Researcher: The target is a pyridoxamine 5'-phosphate oxidase N-terminal domain-containing protein, with this sequence: MSIADERYVRLTTRTADGRPKHVPVWITAVGRDQVGFTTGSDSWKVRRIRRNPQVRIQASDTGGTIVNGSTPRTGTARLGDADELAAVRTAIRRKYGFGVVVVWFMGAIGRLAGRGAAADCALVITLD

The starting design is a 64-residue minibinder: DEEEESEEGEFYEKFEDAYRNYGPFLGVSYERARRVLRDFLREHGDFDPDDPEEIFFLLLALLA

Predicted starting complex, target first:
């Protein structure tokens, strides 16, 4: 079972002084040994990845609690280009179905009301 | 440290954005949601959600 088939993963990035920071994210395959998800370009995880691209992902529940017996995967993250962002959005929609449509629709409403950052970039992780 | 010690104002901005976008689907008051998330993050300093959907997912787990 590829980690790209998991419903949620805990992403771990590191601070400048090396401390781990966790966040649960959706995940999808974007290529052989490559996975991705969308995020805000002004998010702390993106700032950390620009400084230190080494990341870890591991299967989790929606709140980021690690699935017992799961195996962590390490990899190198980078920001994707516009084509990669479009591909990741399409793959996420296909993988998660109606639920992601609802979440993205609510985010679009928030943007129309002049609030909330959109997920405007893709992070692509090449797995070790 | 400075990136993980975001000022109180940054937490409120991120929470405000998440609650504005997703609060109607949570079924709880603004104050309850804010308190639950704040308490969790104070106890779990190694968690750092910052996108509105990440905050929403965490709140769903905590309020379940």
């Amino acid at each position: 079972m590829s980690i790209a088939d998991e419903r949620y993963v805990r992403l771990t990035t590191r601070t400048a002084d090396g401390r781990p920071k966790h966040v649960p994210v959706w995940i999808t395959a974007v290529g052989r040994d490559q996975v991705g998800f969308t995020t805000g370009s002004d998010s702390w995880k993106v700032r950390r990845i620009r400084r230190n691209p080494q990341v870890r992902i591991q299967a989790s529940d929606t709140g980021g609690t690690i699935v017992n017996g799961s195996t962590p995967r390490t990899g190198t993250a980078r920001l994707g280009d516009a084509d990669e962002l479009a591909a990741v959005r399409t793959a996420i929609r296909r993988k998660y179905g109606f639920g992601v449509v609802v979440v993205w629709f609510m985010g679009a409403i928030g943007r129309l009301a002049g609030r909330g950052a959109a997920a405007d970039c893709a992070l692509v992780i090449t797995l070790d | 440290d400075e990136e993980e010690e975001s000022e109180e104002g940054e937490f409120y901005e991120k929470f405000e954005d998440a609650y504005r976008n997703y609060g109607p689907f949570l079924g709880v008051s603004y104050e309850r949601a804010r308190r639950v998330l704040r308490d969790f993050l104070r106890e779990h300093g190694d968690f750092d959600p910052d996108d509105p959907e990440e905050i929403f997912f965490l709140l769903l787990a905590l309020l379940a």

What is the site like?

Modeller: It spans strands, loops and helices. The target offers basic side chains such as Lys21, Lys45 and Arg48, nonpolar ones such as Trp26, Trp44 and Val103, and a loop around Gly63. All structures and outcomes here are computed, and none of these binders has been made or assayed.

Researcher: The first round is E4K+D17N+F47E+F57Y. What do the original residues touch, and what happens?

Modeller: The starting design, our baseline, has no reliable placement on the target, so their contacts are unknown. The substitutions are predicted to weaken binding. The variant cannot be placed either, leaving no structural explanation.

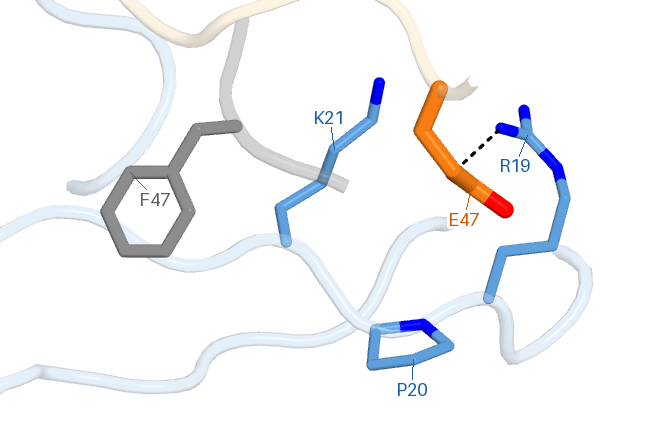
F47E near target Arg19, Pro20 and Lys21, with the old binder overlaid on the new pose, the old side chain gray, the new one orange and target residues blue. Here and below, any dashes link polar atoms that lie close in one sampled model; a bond that most other predictions lack is treated as absent in the text.

Researcher: What about D50E+D51N, in the loop before the binder's third helix?

Modeller: This pair is also expected to weaken binding. It lengthens one acid and neutralizes another, but with neither design settling into a dependable pose, the cause is unclear.

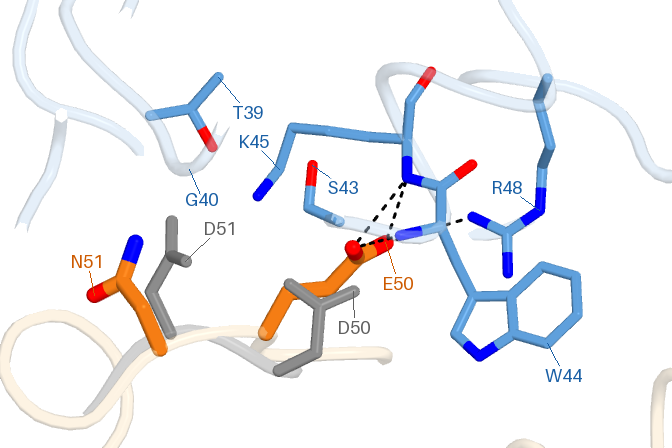
D50E+D51N beside target Thr39, Ser43, Trp44 and Lys45.

Researcher: And F40W+F47L, in the second helix and the following loop, where contacts are likewise unknown?

Modeller: The modelled interface improves, and this becomes the baseline. The binder now has a defined position: its Trp40 lies against target Gly63 and hydrogen-bonds to that backbone, while its Leu47 meets target His22 and Pro24. Tryptophan's ring NH, which phenylalanine lacks, may help anchor it, though either substitution could be responsible.

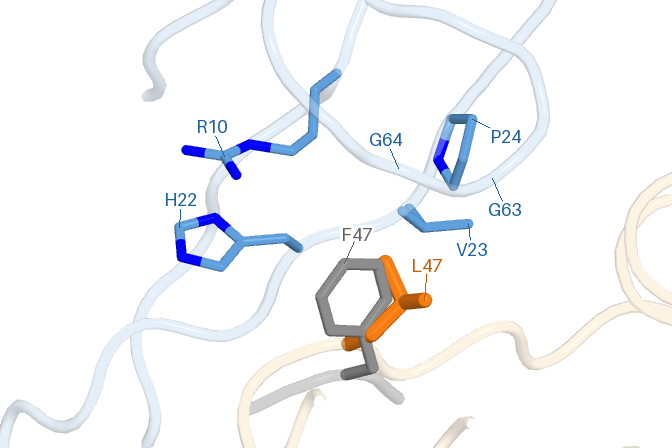
F47L among target His22, Val23, Pro24 and Gly63.

Researcher: What does D50A+E53T replace?

Modeller: Binder Asp50 rests against target Ser43 and Trp44, hydrogen-bonds to the backbone of Trp44 and Lys45, and forms a salt bridge with Lys45. Binder Glu53 touches target Val103. The modelled interface deteriorates sharply, and the pose becomes uncertain. Alanine cannot reproduce the aspartate's polar network, a plausible cause, although the two effects are not separated.

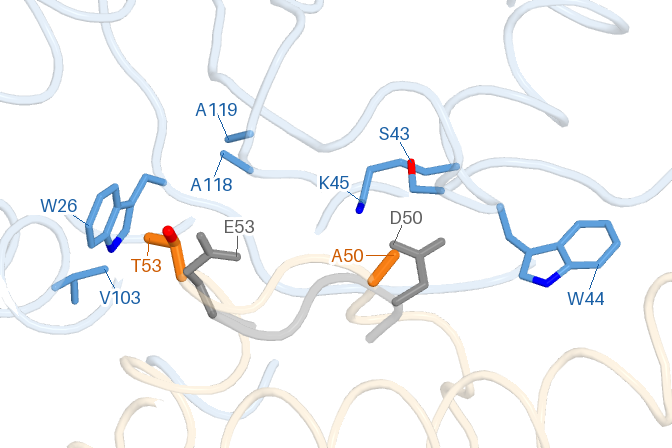
D50A+E53T with target Ser43, Trp44, Lys45 and Val103.

Researcher: How does L58N fare?

Modeller: Leu58, in the binder's third helix, sits against target Gly63. Asparagine there is predicted to weaken binding greatly, and no trustworthy pose remains. Glycine leaves its backbone accessible, and a nonpolar side chain probably covers it better than an amide that favors water.

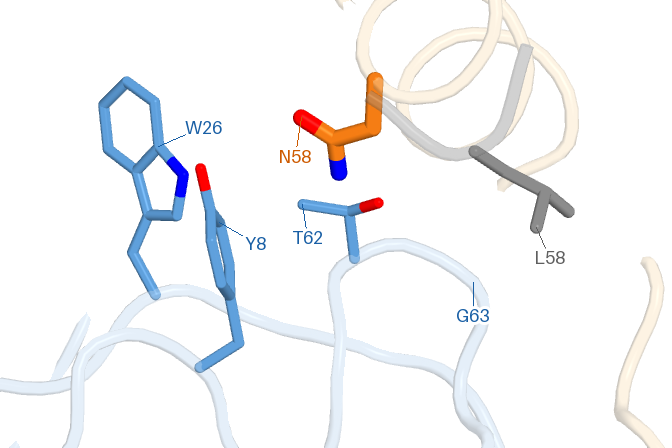
L58N near target Trp26, Thr62 and Gly63.

Researcher: Next is E7T+D50F.

Modeller: Binder Glu7 forms salt bridges with target Lys21 and Arg48, while Asp50 holds its network around target Lys45. A large deterioration of the modelled interface follows, with no clear placement. Both substitutions remove acids from a basic surface, which likely accounts for it.

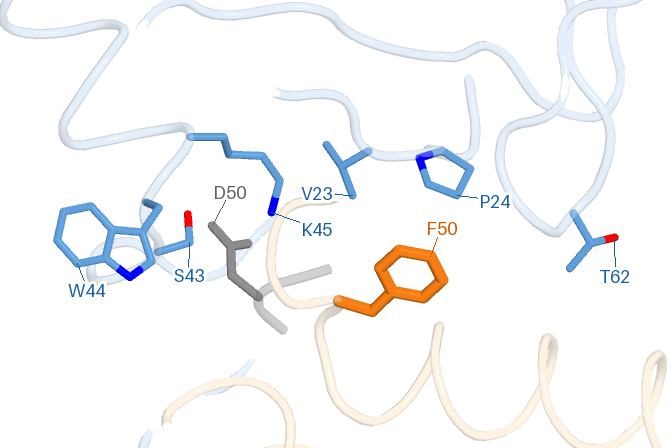
D50F beside target Ser43, Trp44 and Lys45.

Researcher: What does F57Y do alone?

Modeller: Binder Phe57 nestles against target Trp26 and Val103. Predicted binding is essentially unchanged, so the baseline stays. Tyrosine keeps both contacts, suggesting that either ring fits, although the binder's Glu7 and Asp50 lose some of theirs.

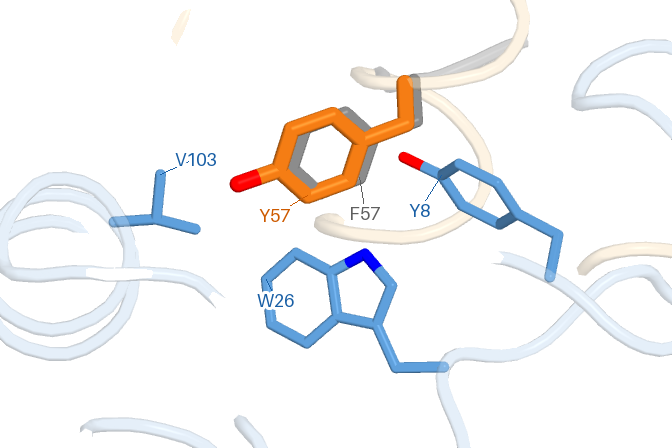
F57Y with target Tyr8, Trp26 and Val103.

Researcher: And E53L+F57T, where both original residues touch target Val103, and Phe57 also meets target Trp26?

Modeller: The modelled interface deteriorates severely, and the binder's position is no longer reliable. Threonine is probably too small to replace the ring, but losing the glutamate may matter too.

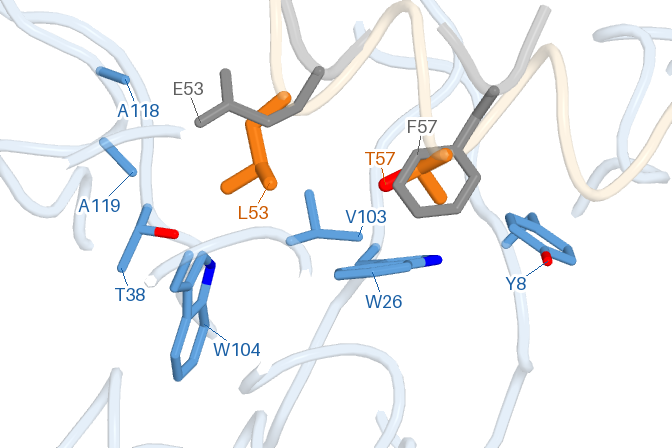
E53L+F57T near target Trp26, Val103 and Trp104.

Researcher: E53W changes only that glutamate beside target Val103. What follows?

Modeller: It is predicted to weaken binding, and new contacts cannot be assigned. Position 53 therefore matters by itself, perhaps because it needs the charge or cannot accommodate a bulky ring.

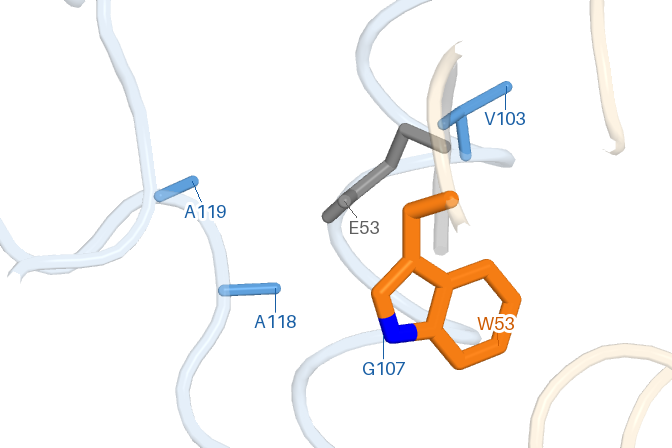
E53W, overlaid on the earlier design's pose, near target Val103 and Gly107.

Researcher: What about A61Y?

Modeller: Ala61, in the binder's third helix, only grazes target Thr62. The modelled interface improves greatly, and the substitution joins the baseline. Tyr61 spreads across target Asp61, Thr62 and Gly63, so its ring likely covers loop surface that a methyl group cannot reach.

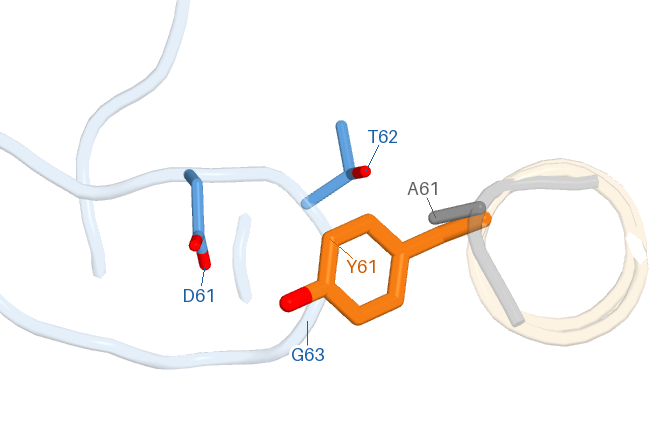
A61Y beside target Asp61, Thr62 and Gly63.

Researcher: Then comes N21I, in the first helix.

Modeller: Binder Asn21 hydrogen-bonds to target Arg115. Replacing it is predicted to weaken binding. Ile21 contacts target Met106 and Gly110 instead. Farther away, binder Asp1 loses its salt bridge to target Arg19, along with a repulsive contact, and binder Glu3 leaves target Thr15. The new packing may not repay the lost attractions.

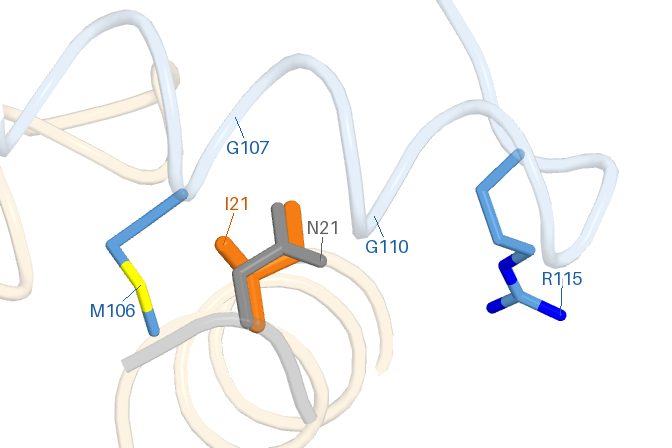
N21I with target Met106, Gly110 and Arg115.

Researcher: How does E10D+N21R compare with the baseline?

Modeller: Asn21 again starts with its hydrogen bond, while binder Glu10 touches and hydrogen-bonds to target Trp44 and pairs with Arg47. Here the modelled interface deteriorates. Arg21 bonds to the backbone of target Gly107, Arg115 and Gly116, and Asp10 keeps Trp44 but loses the salt bridge. The shorter acid may be responsible, or the added positive charge near target arginines.

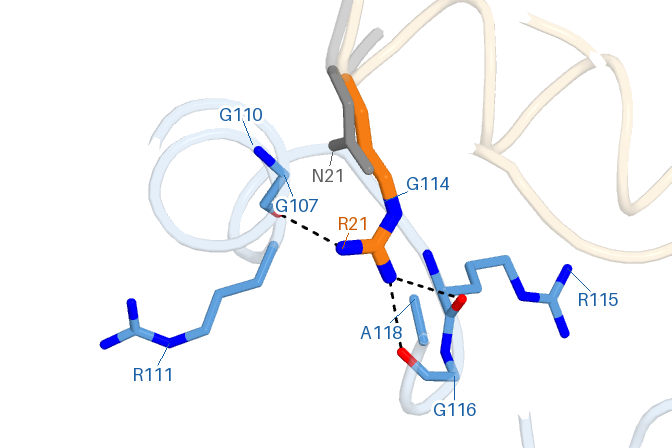
N21R among target Gly107, Gly110, Arg115 and Gly116.

Researcher: What happens with D1S+S6E+N21I+D51E?

Modeller: Binder Asp1 pairs with target Arg19 but lies near target Asp17. Binder Ser6 touches target Trp44, and Asn21 bonds to target Arg115. Binder Asp51 engages target Thr39, Gly40 and Lys45, close to another target acid, Asp42. Together the substitutions are predicted to strengthen binding, and all four enter the baseline.

Ser1 just brushes Arg19, Glu6 stays on Trp44, and Ile21 meets target Met106 and Gly110. Glu51 keeps the aspartate's favorable contacts, adds target Ser43 and avoids Asp42. Binder Glu4 takes over the Arg19 salt bridge. Reduced charge repulsion is a plausible reason, though no substitution can be singled out. Since N21I alone was unfavorable, it may depend on its companions or simply be outweighed by them.

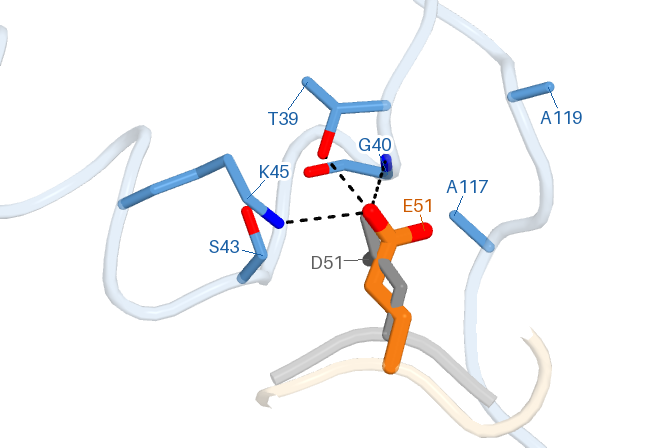
D51E with target Thr39, Gly40, Ser43 and Lys45.

Researcher: And E53D?

Modeller: In this baseline, binder Glu53 forms a salt bridge with target Arg111. With aspartate, the modelled interface deteriorates. Asp53 merely skims target Val103, and the binder's Arg20 and Tyr22 lose hydrogen bonds to the target backbone. The charge is the same, so reach appears to matter.

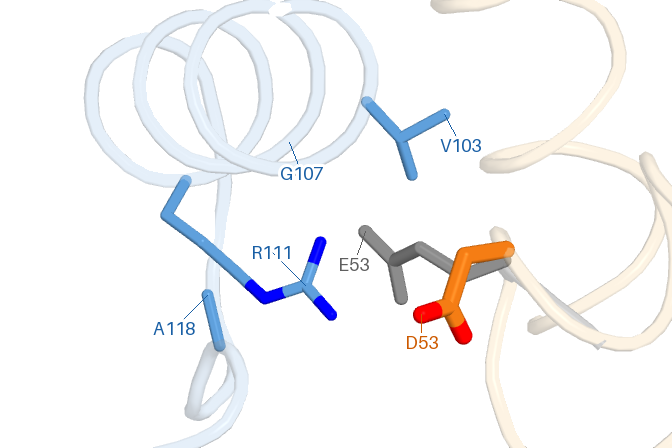
E53D near target Val103, Gly107 and Arg111.

Researcher: What does P49Q do?

Modeller: Pro49, in the binder's loop, makes only marginal contact with target Val23. Glutamine is predicted to weaken binding substantially. It lightly touches target Val23 and Pro24, but the pose moves, and binder Ile21 and Tyr22 lose their packing against target Met106 and Val103. Proline restricts the backbone, so it probably holds the loop in a useful shape.

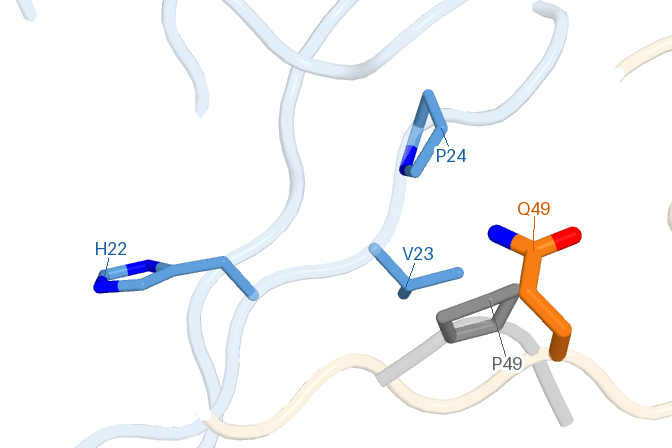
P49Q beside target His22, Val23 and Pro24.

Researcher: How about E7R+F25Y+E54D+F57L?

Modeller: Binder Glu7 pairs with target Lys21 and Arg48, and Phe25 touches target Met106. Binder Glu54 meets target Val23 and Lys45, and Phe57 covers target Trp26 and Val103. The modelled interface deteriorates markedly. Arg7 now faces two positive residues, Leu57 loses Val103, and binder Glu51 loses its salt bridge, while Tyr25 and Asp54 retain their partners. Charge reversal is a likely contributor, but this round does not isolate it.

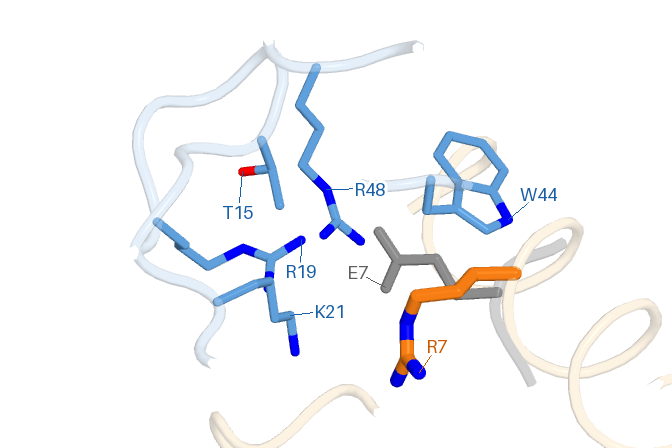
E7R among target Lys21, Trp44 and Arg48.

Researcher: And E6D+Y22F+D46E+L47F?

Modeller: Binder Glu6 touches target Trp44, Tyr22 hydrogen-bonds to the backbone of target Val103 and Gly107, and binder Asp46 and Leu47 lie against target His22. This set is predicted to weaken binding greatly. Asp6 has no consistent contact, and Phe22 keeps its packing but lacks the hydroxyl for those hydrogen bonds. Glu46 retains only its backbone bond to His22. Phe47 adds target Arg10 and Gly64, while binder Glu3 loses several partners. The scattered losses probably outweigh the gains.

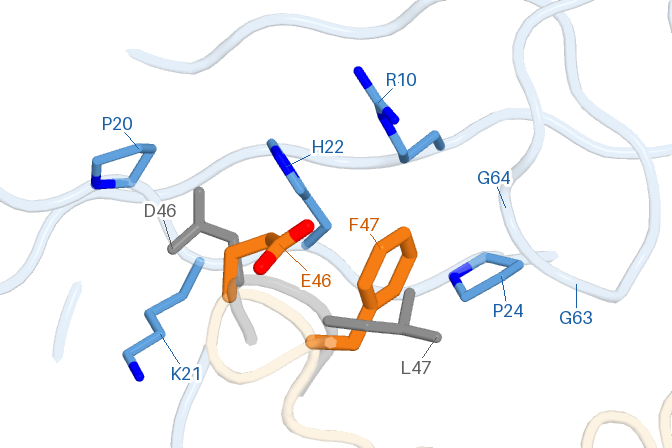
D46E+L47F near target Arg10, His22 and Gly64.

Researcher: Which design comes out best overall?

Modeller: The baseline from round thirteen, carrying D1S+S6E+N21I+F40W+F47L+D51E+A61Y. Its modelled interface is greatly improved over the start and is predicted with confidence. Its sequence is: SEEEEEEEGEFYEKFEDAYRIYGPFLGVSYERARRVLRDWLREHGDLDPDEPEEIFFLLLYLLA

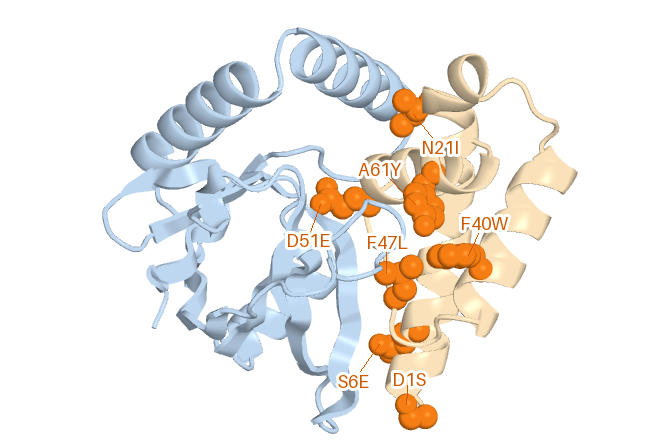
The final complex, with the target pale blue, the binder pale orange and side chains that differ from the start as orange spheres.

Researcher: So what does this target want from a binder?

Modeller: The predictions favor acids that can reach its basic residues. Binder Glu3, Glu7 and Glu10 surround target Trp44 and pair with Lys21, Arg47, Arg48 and Arg51. Binder Asp50, Glu51 and Glu54 converge on target Lys45, and Glu53 reaches target Arg111. The binder's loop also bonds backbone to backbone with target His22 through positions 46 and 48, probably helped by Pro49.

Elsewhere they favor large aromatic or nonpolar side chains: binder Trp40, Leu58 and Tyr61 around target Gly63, a ring at 57 against target Trp26 and Val103, and Tyr22 with its hydroxyl on the target helix's backbone. They argue against removing the central acids, shortening Glu53, facing basic residues with positive charge, putting small polar groups at 57 or 58, or replacing the loop's proline merely because it touches so little.